The target is a C-type lectin domain-containing protein from Cherax quadricarinatus.

Target sequence: MLFGVLTSPAWASNECHAPFELLLDEFCVHVKVTAPPEGSGQPLRWAEARAECIKLGGDLAVVGRTEKLQAISHYIDKSLPAWASKFIFWAGGHRIGSSPWKWTNGRQINLKSHVWTPSRPDKTTENRYTMVVPVDEVYNRFYLQDYREDQVAPAFICEKGES

Starting minibinder sequence: MRIDLERVRRAIREGFELLGYPDIRDLRLVEESRDGTTAVFEVIATSPTGTTTFRVVVVFDPRDNLYTFKIYDENGDVIMMWVLPRVRR

Folding the sequences together gives this model.
């Protein structure tokens, strides 16, 4: 009885509800491709991708931890067709004008974090949104990079219940 | 460092195939920056719904060691964007 309560299936909330999947026994993540041939729609702008995540009950993913970014990158490599693993994926970092970069959960992004491509973020104020970008030559394979509002991505990463 | 035009042409064809345009009628380099880090292509593509002209702007950023591709439709709207790492030799 007491022993069973300590192992309660209430932590089955770690079993993320579809379409979200559990990564590292900690993060409920959904990677969505909207562009052909995998998706039936079109590439989306950041705000459109965010709206899709919100419709699913989450938001664009917070990817400020190196191990989380690595887990997401391994998930993408394992779970998507090889041609989709070269896509760029909207993530939850954004800013208004020249204000500090923030995640969708309101926390400020550490600009010295190793999640960034070493040259990023760019000094331009035109880049307002973040993507997770695959690179073959880097230690992590995937890095965070900054992009403009008028850019589209064929895919995006949603997260539910975690920051 | 300059854009590898042969690799870029292949990547453009692959990108258009993914967009539903497997039959590219023409793929022409129409502009290249002096330092060779930006190239603009005109693409004439055919689909079941007709023939469409696109522009593809390719930028190589040596700081990122990465190609960025943007496809513009006839209205000037960006309809697709992807990246490729530059292959080292």
């Amino acid at each position: 009885m007491l022993f069973g309560v300590l192992t309660s299936p209430a932590w089955a909330s770690n079993e993320c509800h579809a379409p979200f999947e559990l990564l590292l026994d900690e993060f409920c993540v959904h990677v969505k491709v909207t562009a052909p041939p995998e998706g039936s729609g079109q590439p989306l702008r950041w705000a459109e991708a965010r709206a899709e995540c919100i419709k699913l009950g989450g938001d664009l993913a917070v990817v400020g931890r190196t191990e989380k970014l690595q887990a997401i990158s391994h998930y993408i490599d394992k779970s998507l067709p090889a041609w989709a693993s070269k896509f760029i994926f909207w993530a939850g970092g954004h800013r208004i004008g020249s204000s500090p970069w923030k995640w969708t959960n309101g926390r400020q992004i550490n600009l010295k974090s190793h999640v960034w491509t070493p040259s990023r973020p760019d000094k331009t104020t035109e880049n307002r949104y973040t993507m997770v970008v695959p690179v073959d030559e880097v230690y992590n394979r995937f890095y965070l990079q900054d992009y403009r509002e008028d850019q589209v991505a064929p895919a995006f990463i949603c997260e539910k219940g975690e920051s | 460092m300059r854009i590898d035009l042969e690799r870029v042409r292949r990547a453009i064809r692959e990108g258009f195939e993914l967009l539903g345009y497997p039959d590219i009628r023409d793929l022409r380099l129409v502009e290249e920056s002096r330092d060779g880090t930006t190239a603009v292509f005109e693409v004439i593509a055919t689909s079941p719904t007709g023939t469409t002209t696109f522009r593809v702007v390719v930028v190589f950023d040596p700081r990122d060691n990465l190609y960025t591709f943007k496809i513009y439709d006839e209205n000037g709207d960006v309809i697709m964007m992807w990246v490729l790492p530059r292959v080292r030799r």

All structures and binding outcomes here are model predictions, and experiments might show something different.

Are the binder replacements Arg63→His and Ile79→Glu likely to strengthen binding? No, they probably weaken it. One lies in a loop and the other in strand 5. Neither design settles into a reliable pose, so contacts cannot explain the drop. The starting design remains the parent sequence.

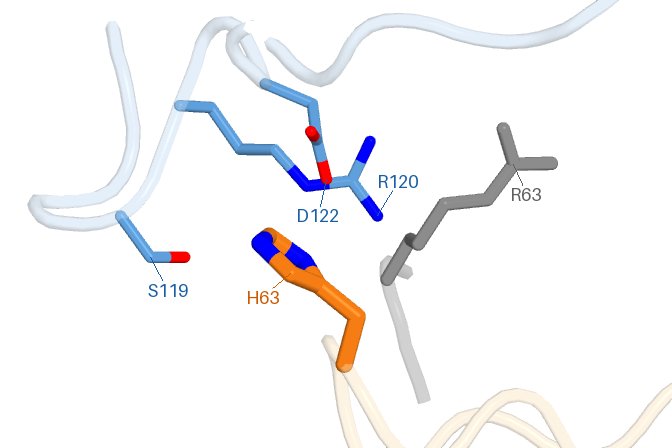
Arg63→His near target Ser119, Arg120 and Asp122, with the old binder laid onto the new pose, the old side chain gray, the new one orange and target residues blue. The close-ups each come from a single predicted structure, whose polar contacts are dashed; the description keeps to bonds found in a majority of the models.

Do Leu18→Met and Ile79→Val leave the target bound more firmly than the parent sequence does? Yes, far more firmly in the prediction, and both are carried forward. A credible pose appears, with Met18 in helix 1 resting against target Pro37 and Val79 grazing target Pro36, Gln42 and Pro43. Flexible, nonpolar methionine may suit the proline ring, though the credit belongs to the pair.

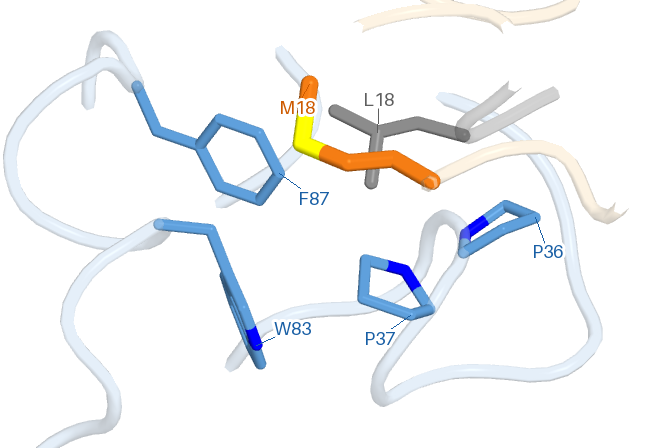
Leu18→Met with target Pro36, Pro37, Trp83 and Phe87.

Are Asp64→Pro and Met81→Gln worth making? Probably not; binding is predicted to fall sharply. In the parent sequence, loop residue Asp64 hydrogen-bonds to target Ser119 and forms a salt bridge with target Arg120, while Met81 in strand 5 lies against target Ile88, Gln151, Val152 and Pro154. Removing the charge and making a greasy contact polar could each explain why the pose becomes uncertain.

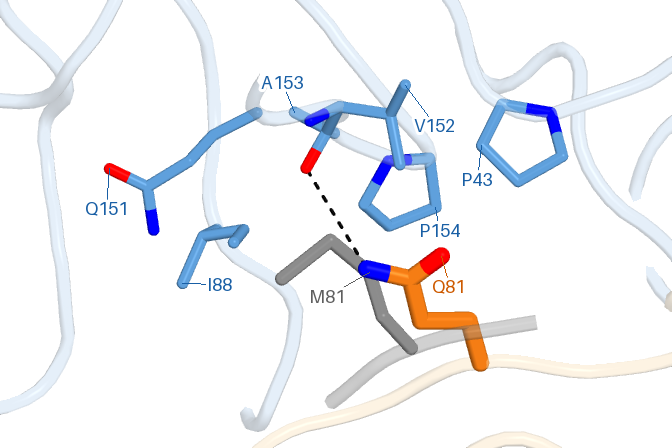
Met81→Gln with target Ile88, Gln151, Val152 and Pro154.

Is it true, as a colleague thinks, that the design with Arg7→Asn and Met18→Gly binds more poorly? Yes, much more poorly in the model, with no dependable pose. Asparagine cannot keep Arg7's salt bridge to target Glu137. Glycine offers target Pro37 no side chain and may also loosen helix 1, which carries both positions.

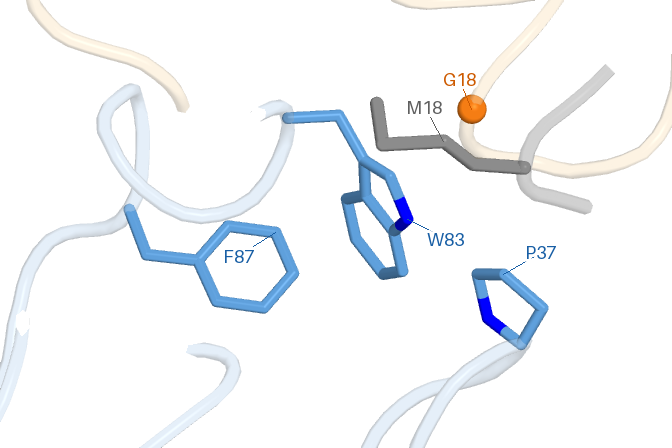
Met18→Gly with target Pro37, Trp83 and Phe87.

Are Met18→Trp and Val83→Trp likely to strengthen binding? No, they probably weaken it greatly, leaving no trustworthy pose. Binder Val83, in strand 5, had a backbone hydrogen bond with target Lys86 and nestled against target Ile88 and Pro134. Tryptophan may be too bulky there, or where Met18 met target Pro37.

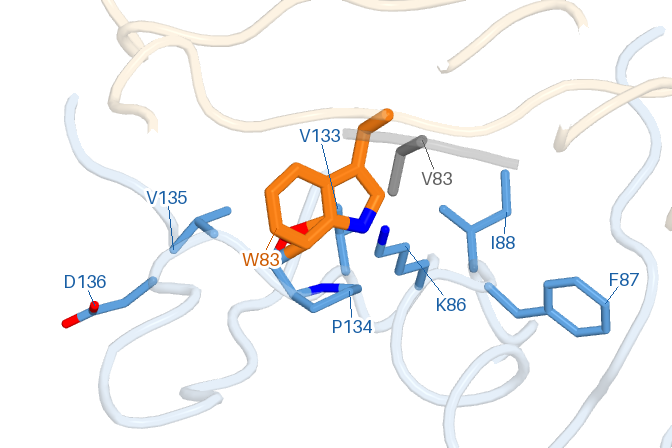
Val83→Trp with target Lys86, Ile88 and Pro134.

Is the target held more firmly with Arg63→Phe and Val79→Leu? No, far less firmly by prediction, and the pose is unresolved. Arg63 sat near the like charge of target Arg120 but formed a salt bridge with target Asp122, which phenylalanine cannot do. Val79 made only glancing contacts, although leucine might fit its strand less well.

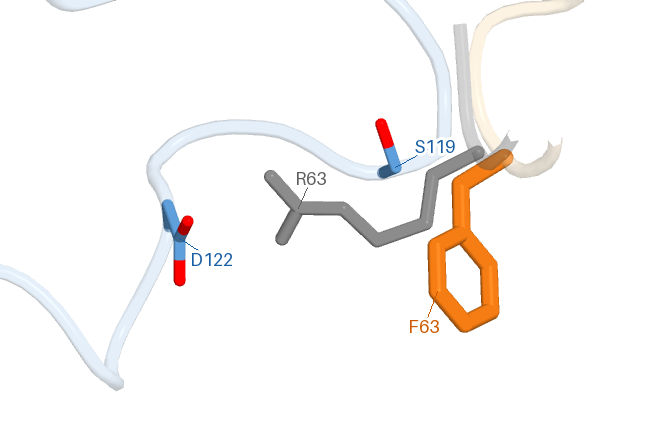
Arg63→Phe with target Ser119 and Asp122.

Is it worth trying Met81→Val with Val83→Ala? Probably, yes. A gain in binding is predicted, and this design becomes the parent sequence. Val81 keeps target Ile88 and Val152 and picks up Pro43, giving up Gln151 and Pro154. Ala83 leaves target Ile88 but retains Pro134 and the backbone bond to Lys86. Binder Pro85 now also meets target Pro134, so smaller side chains may let strand 5 sit more snugly.

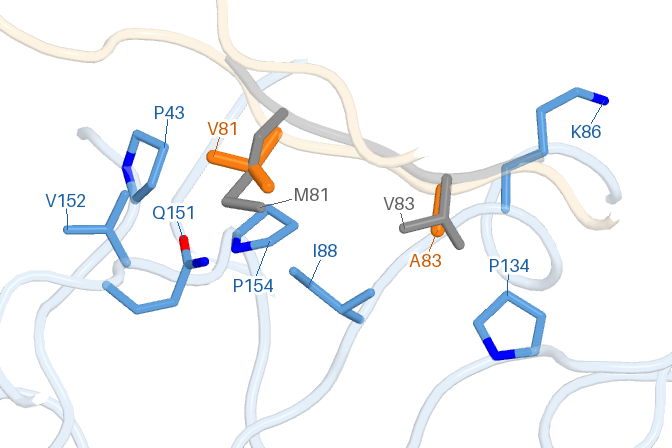
Met81→Val and Val83→Ala with target Pro43, Lys86, Ile88, Pro134 and Val152.

Is a colleague justified in expecting poorer binding from Glu14→Lys and Leu84→Ser? Yes, a large loss is predicted, and no reliable pose remains. Glu14 in helix 1 only brushed target Lys86, but a lysine there could repel it. Leu84 had no lasting contact with the target, so any cost of serine may lie within the binder's fold.

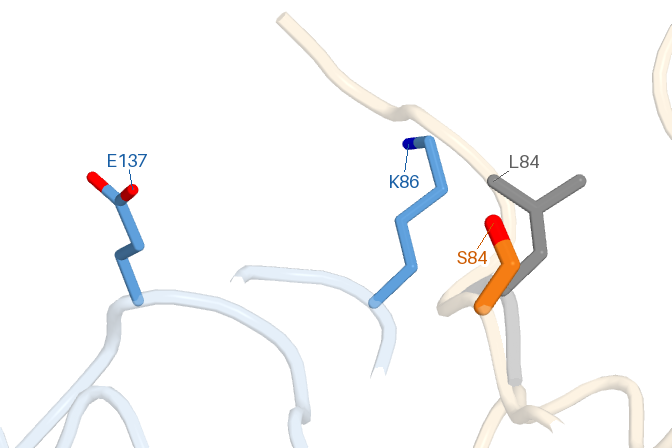
Leu84→Ser with target Lys86 and Glu137.

Are Asp64→Gln and Val78→Lys likely to strengthen binding? No, they probably weaken it severely, and the model cannot place the binder with confidence. Asp64 engaged target Ser119, Arg120 and Gln145, and neutral glutamine cannot preserve the salt bridge to that arginine. Lysine puts a charge where loop residue Val78 made a nonpolar contact with target Val152.

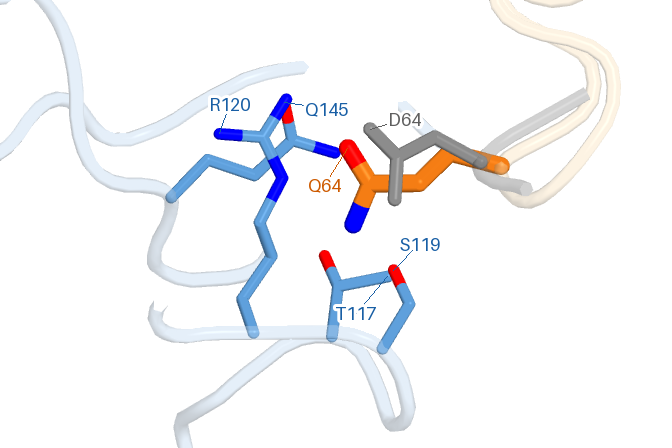
Asp64→Gln with target Ser119, Arg120 and Gln145, the variant laid onto the earlier design's pose.

Would Leu19→His and Val81→Thr leave the target more firmly bound? No, much less firmly, the model predicts, with no convincing pose. Leu19 in helix 1 leaned on target Pro36, and Val81 on target Pro43, Ile88 and Val152. Both replacements bring polar groups to nonpolar surfaces, which may be costly even though threonine nearly matches valine in shape.

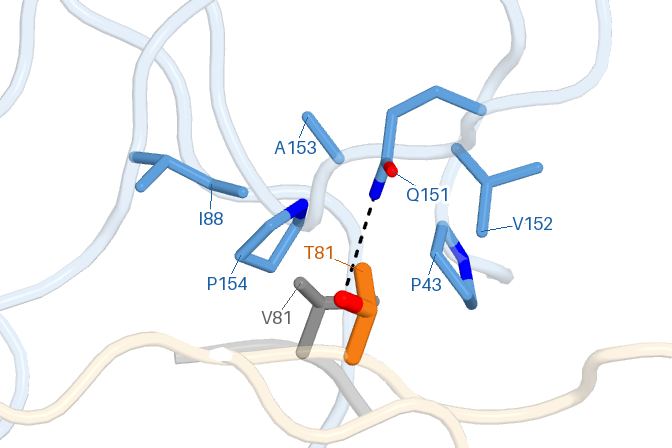
Val81→Thr with target Pro43, Ile88 and Val152.

Would Asp77→Gln and Val78→Leu be worthwhile? Probably not; a steep fall in binding is predicted. Loop position 77 makes no persistent target contact either way. Leu78 leaves target Val152 and merely skims Pro36, while binder Met18 loses target Pro37 and Phe87, and binder Leu19 loses Pro36. Such scattered losses suggest that the whole binder shifts.

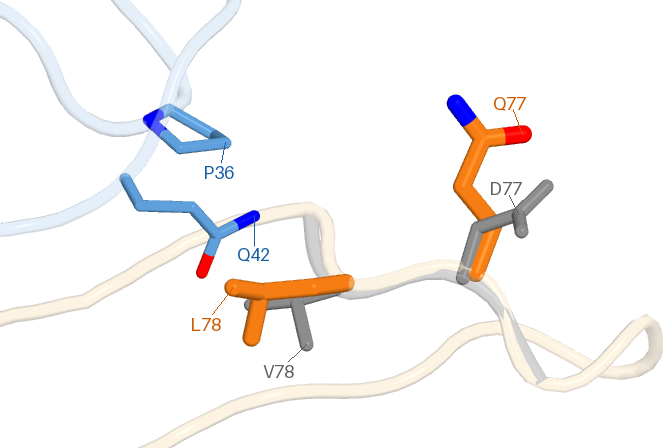
Val78→Leu and Asp77→Gln with target Pro36 and Gln42, the old binder laid onto the new pose.

Is it true, as a colleague thinks, that Asp61→Glu with Arg86→Leu makes a poorer binder? No, it is predicted to bind more strongly, and both replacements join the parent sequence. The contacts do not explain this. Asp61 in strand 3 had a salt bridge with target Arg120, which Glu61 hardly reaches, and binder loop position 86 has no regular target partner before or after.

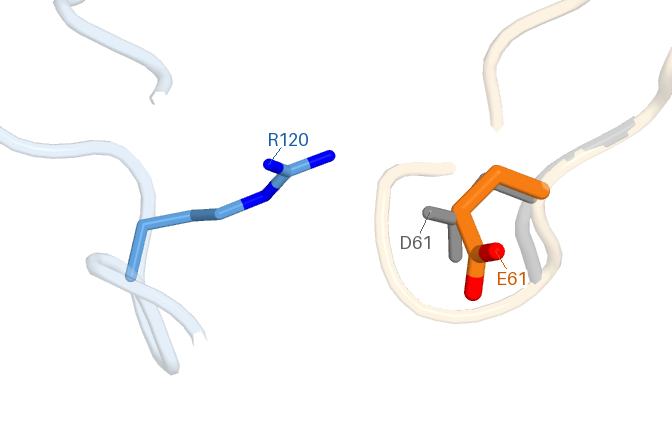
Asp61→Glu with target Arg120.

Are Met18→Ile and Val79→Glu likely to strengthen binding? No, they probably weaken it considerably. Met18 reached target Pro37, Trp83 and Phe87, whereas the shorter, branched isoleucine misses Phe87. Glu79 keeps valine's faint contacts with target Ala35, Pro36 and Pro43, but these offer its charge no partner.

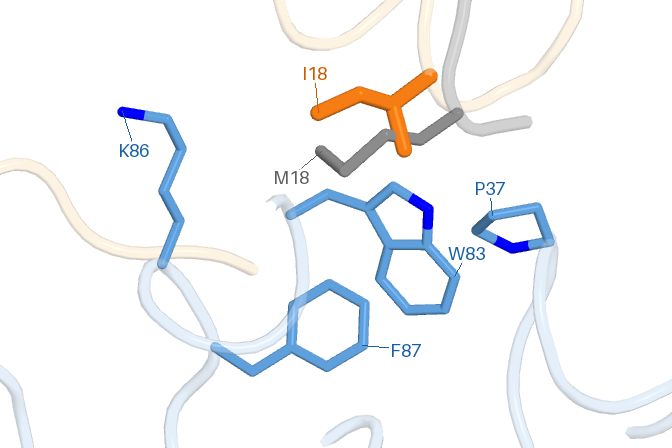
Met18→Ile with target Pro37, Trp83 and Phe87.

Do Met80→Tyr and Val81→Met give a firmer hold on the target? No, the predicted hold is far weaker. Met80 in strand 5 rested on target Pro36; tyrosine hydrogen-bonds to that residue's backbone and touches target Ala35, Pro43 and Pro154. Met81 trades target Pro43 and Pro154 for Tyr147 and Gln151. The larger side chains may displace the binder, since its Glu14 salt bridge to target Lys86, Asp64 contact with target Gln145 and Lys70 hydrogen bond to target Gln151 all disappear.

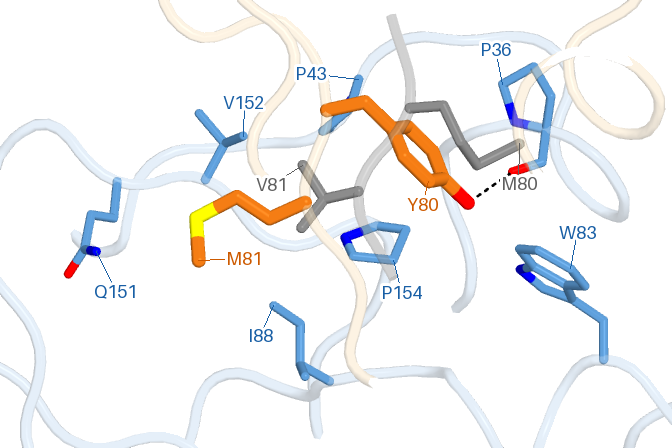
Val81→Met and Met80→Tyr with target Pro36, Pro43, Ile88, Val152 and Pro154.

Is pairing Lys70→Glu with Met80→Tyr worth it? Probably not; binding is predicted to drop heavily. Glu70 in strand 4 keeps the hydrogen bond to target Gln151. Tyr80 again bonds to the backbone of target Pro36 and adds target Ala35 and Phe87, while binder Leu66 gains target Val133. These contacts do not account for the loss, which could stem from the charge reversal or the tyrosine.

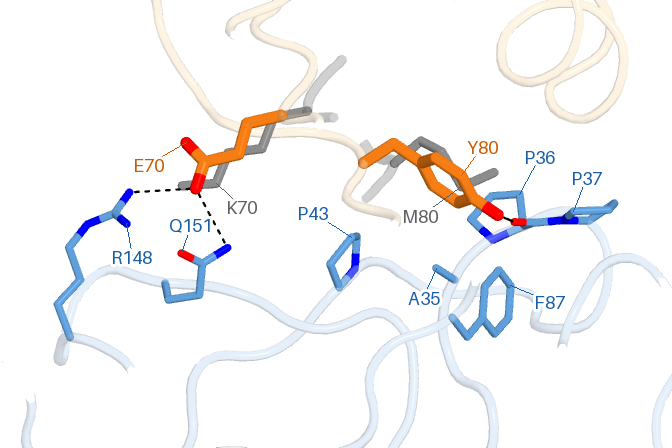
Met80→Tyr and Lys70→Glu with target Ala35, Pro36, Phe87 and Gln151.

A colleague expects Val78→Ile with Val81→Met to bind more poorly; is that so? Yes, much more poorly, by prediction. Ile78 only brushes target Val152 and its neighbors, and Met81 gives up target Pro43, Val152 and Pro154 while adding Tyr147 and Gln151. Binder Arg7 gains a salt bridge with target Glu137, but binder Met80 leaves target Pro36, and binder Lys70 loses target Gln151 and nears the like charge of Arg148. Extra bulk again seems to disturb the fit.

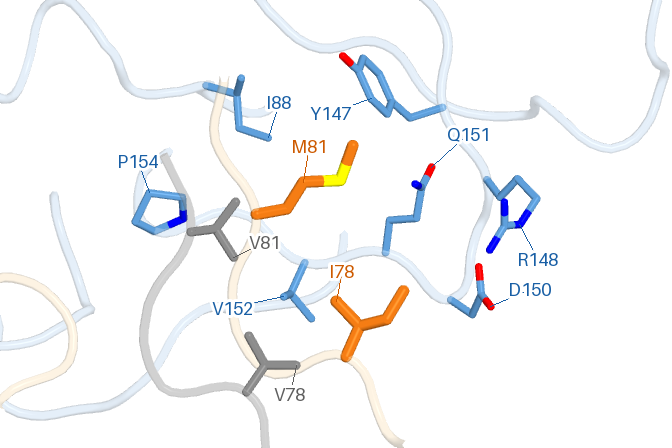
Val81→Met and Val78→Ile with target Ile88, Tyr147, Arg148, Gln151 and Val152.

Are Lys70→Tyr and Pro85→Leu likely to strengthen binding? No, they probably weaken it greatly. Tyr70 keeps the hydrogen bond to target Gln151 and also lies against it. Pro85 followed the target stretch from Pro134 to Glu137; leucine instead meets target Val133, Val135 and Tyr143 and forms a backbone bond with Asp136. New salt bridges appear, but binder Leu19 and Met80 lose target Pro36, and binder Asp64 loses target Gln145. Rigid proline may help keep the binder aligned.

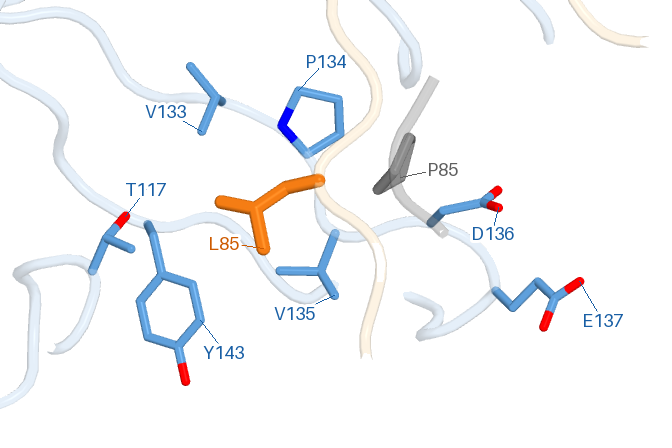
Pro85→Leu with target Val133, Pro134, Val135, Asp136, Glu137 and Tyr143.

The best design overall carries Leu18→Met, Asp61→Glu, Ile79→Val, Met81→Val, Val83→Ala and Arg86→Leu. It has a confident modelled interface and is predicted to bind far better than the start.

Final sequence: MRIDLERVRRAIREGFEMLGYPDIRDLRLVEESRDGTTAVFEVIATSPTGTTTFRVVVVFEPRDNLYTFKIYDENGDVVMVWALPLVRR

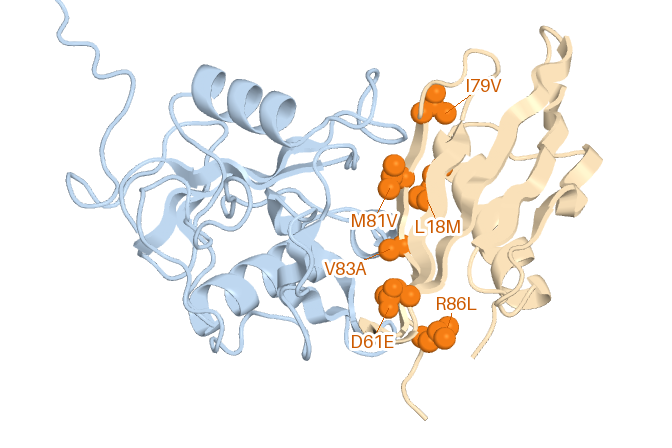
The final complex, with the target pale blue, the binder pale orange and side chains that differ from the start as orange spheres.

The predictions favor closely fitting nonpolar side chains against this target. Binder Met18 covers target Pro37, Trp83 and Phe87, while Leu19 and Met80 cover target Pro36. Compact binder residues suit the rest: Val78 at target Val152, Val81 among target Pro43, Ile88, Val152 and Pro154, Ala83 at target Pro134 with a backbone bond to Lys86, Pro85 along target Pro134 to Glu137, and Val87 at target Val138.

Among polar contacts, the predictions favor acids at binder positions 14 and 64, facing target Lys86 and Arg120, arginine at 63 for target Asp122, and lysine at 70 for target Gln151. They disfavor removing or reversing those charges, making the nonpolar contacts polar, and enlarging binder positions 78 to 81 or 83. Because replacements come in pairs, each single-position preference remains an inference.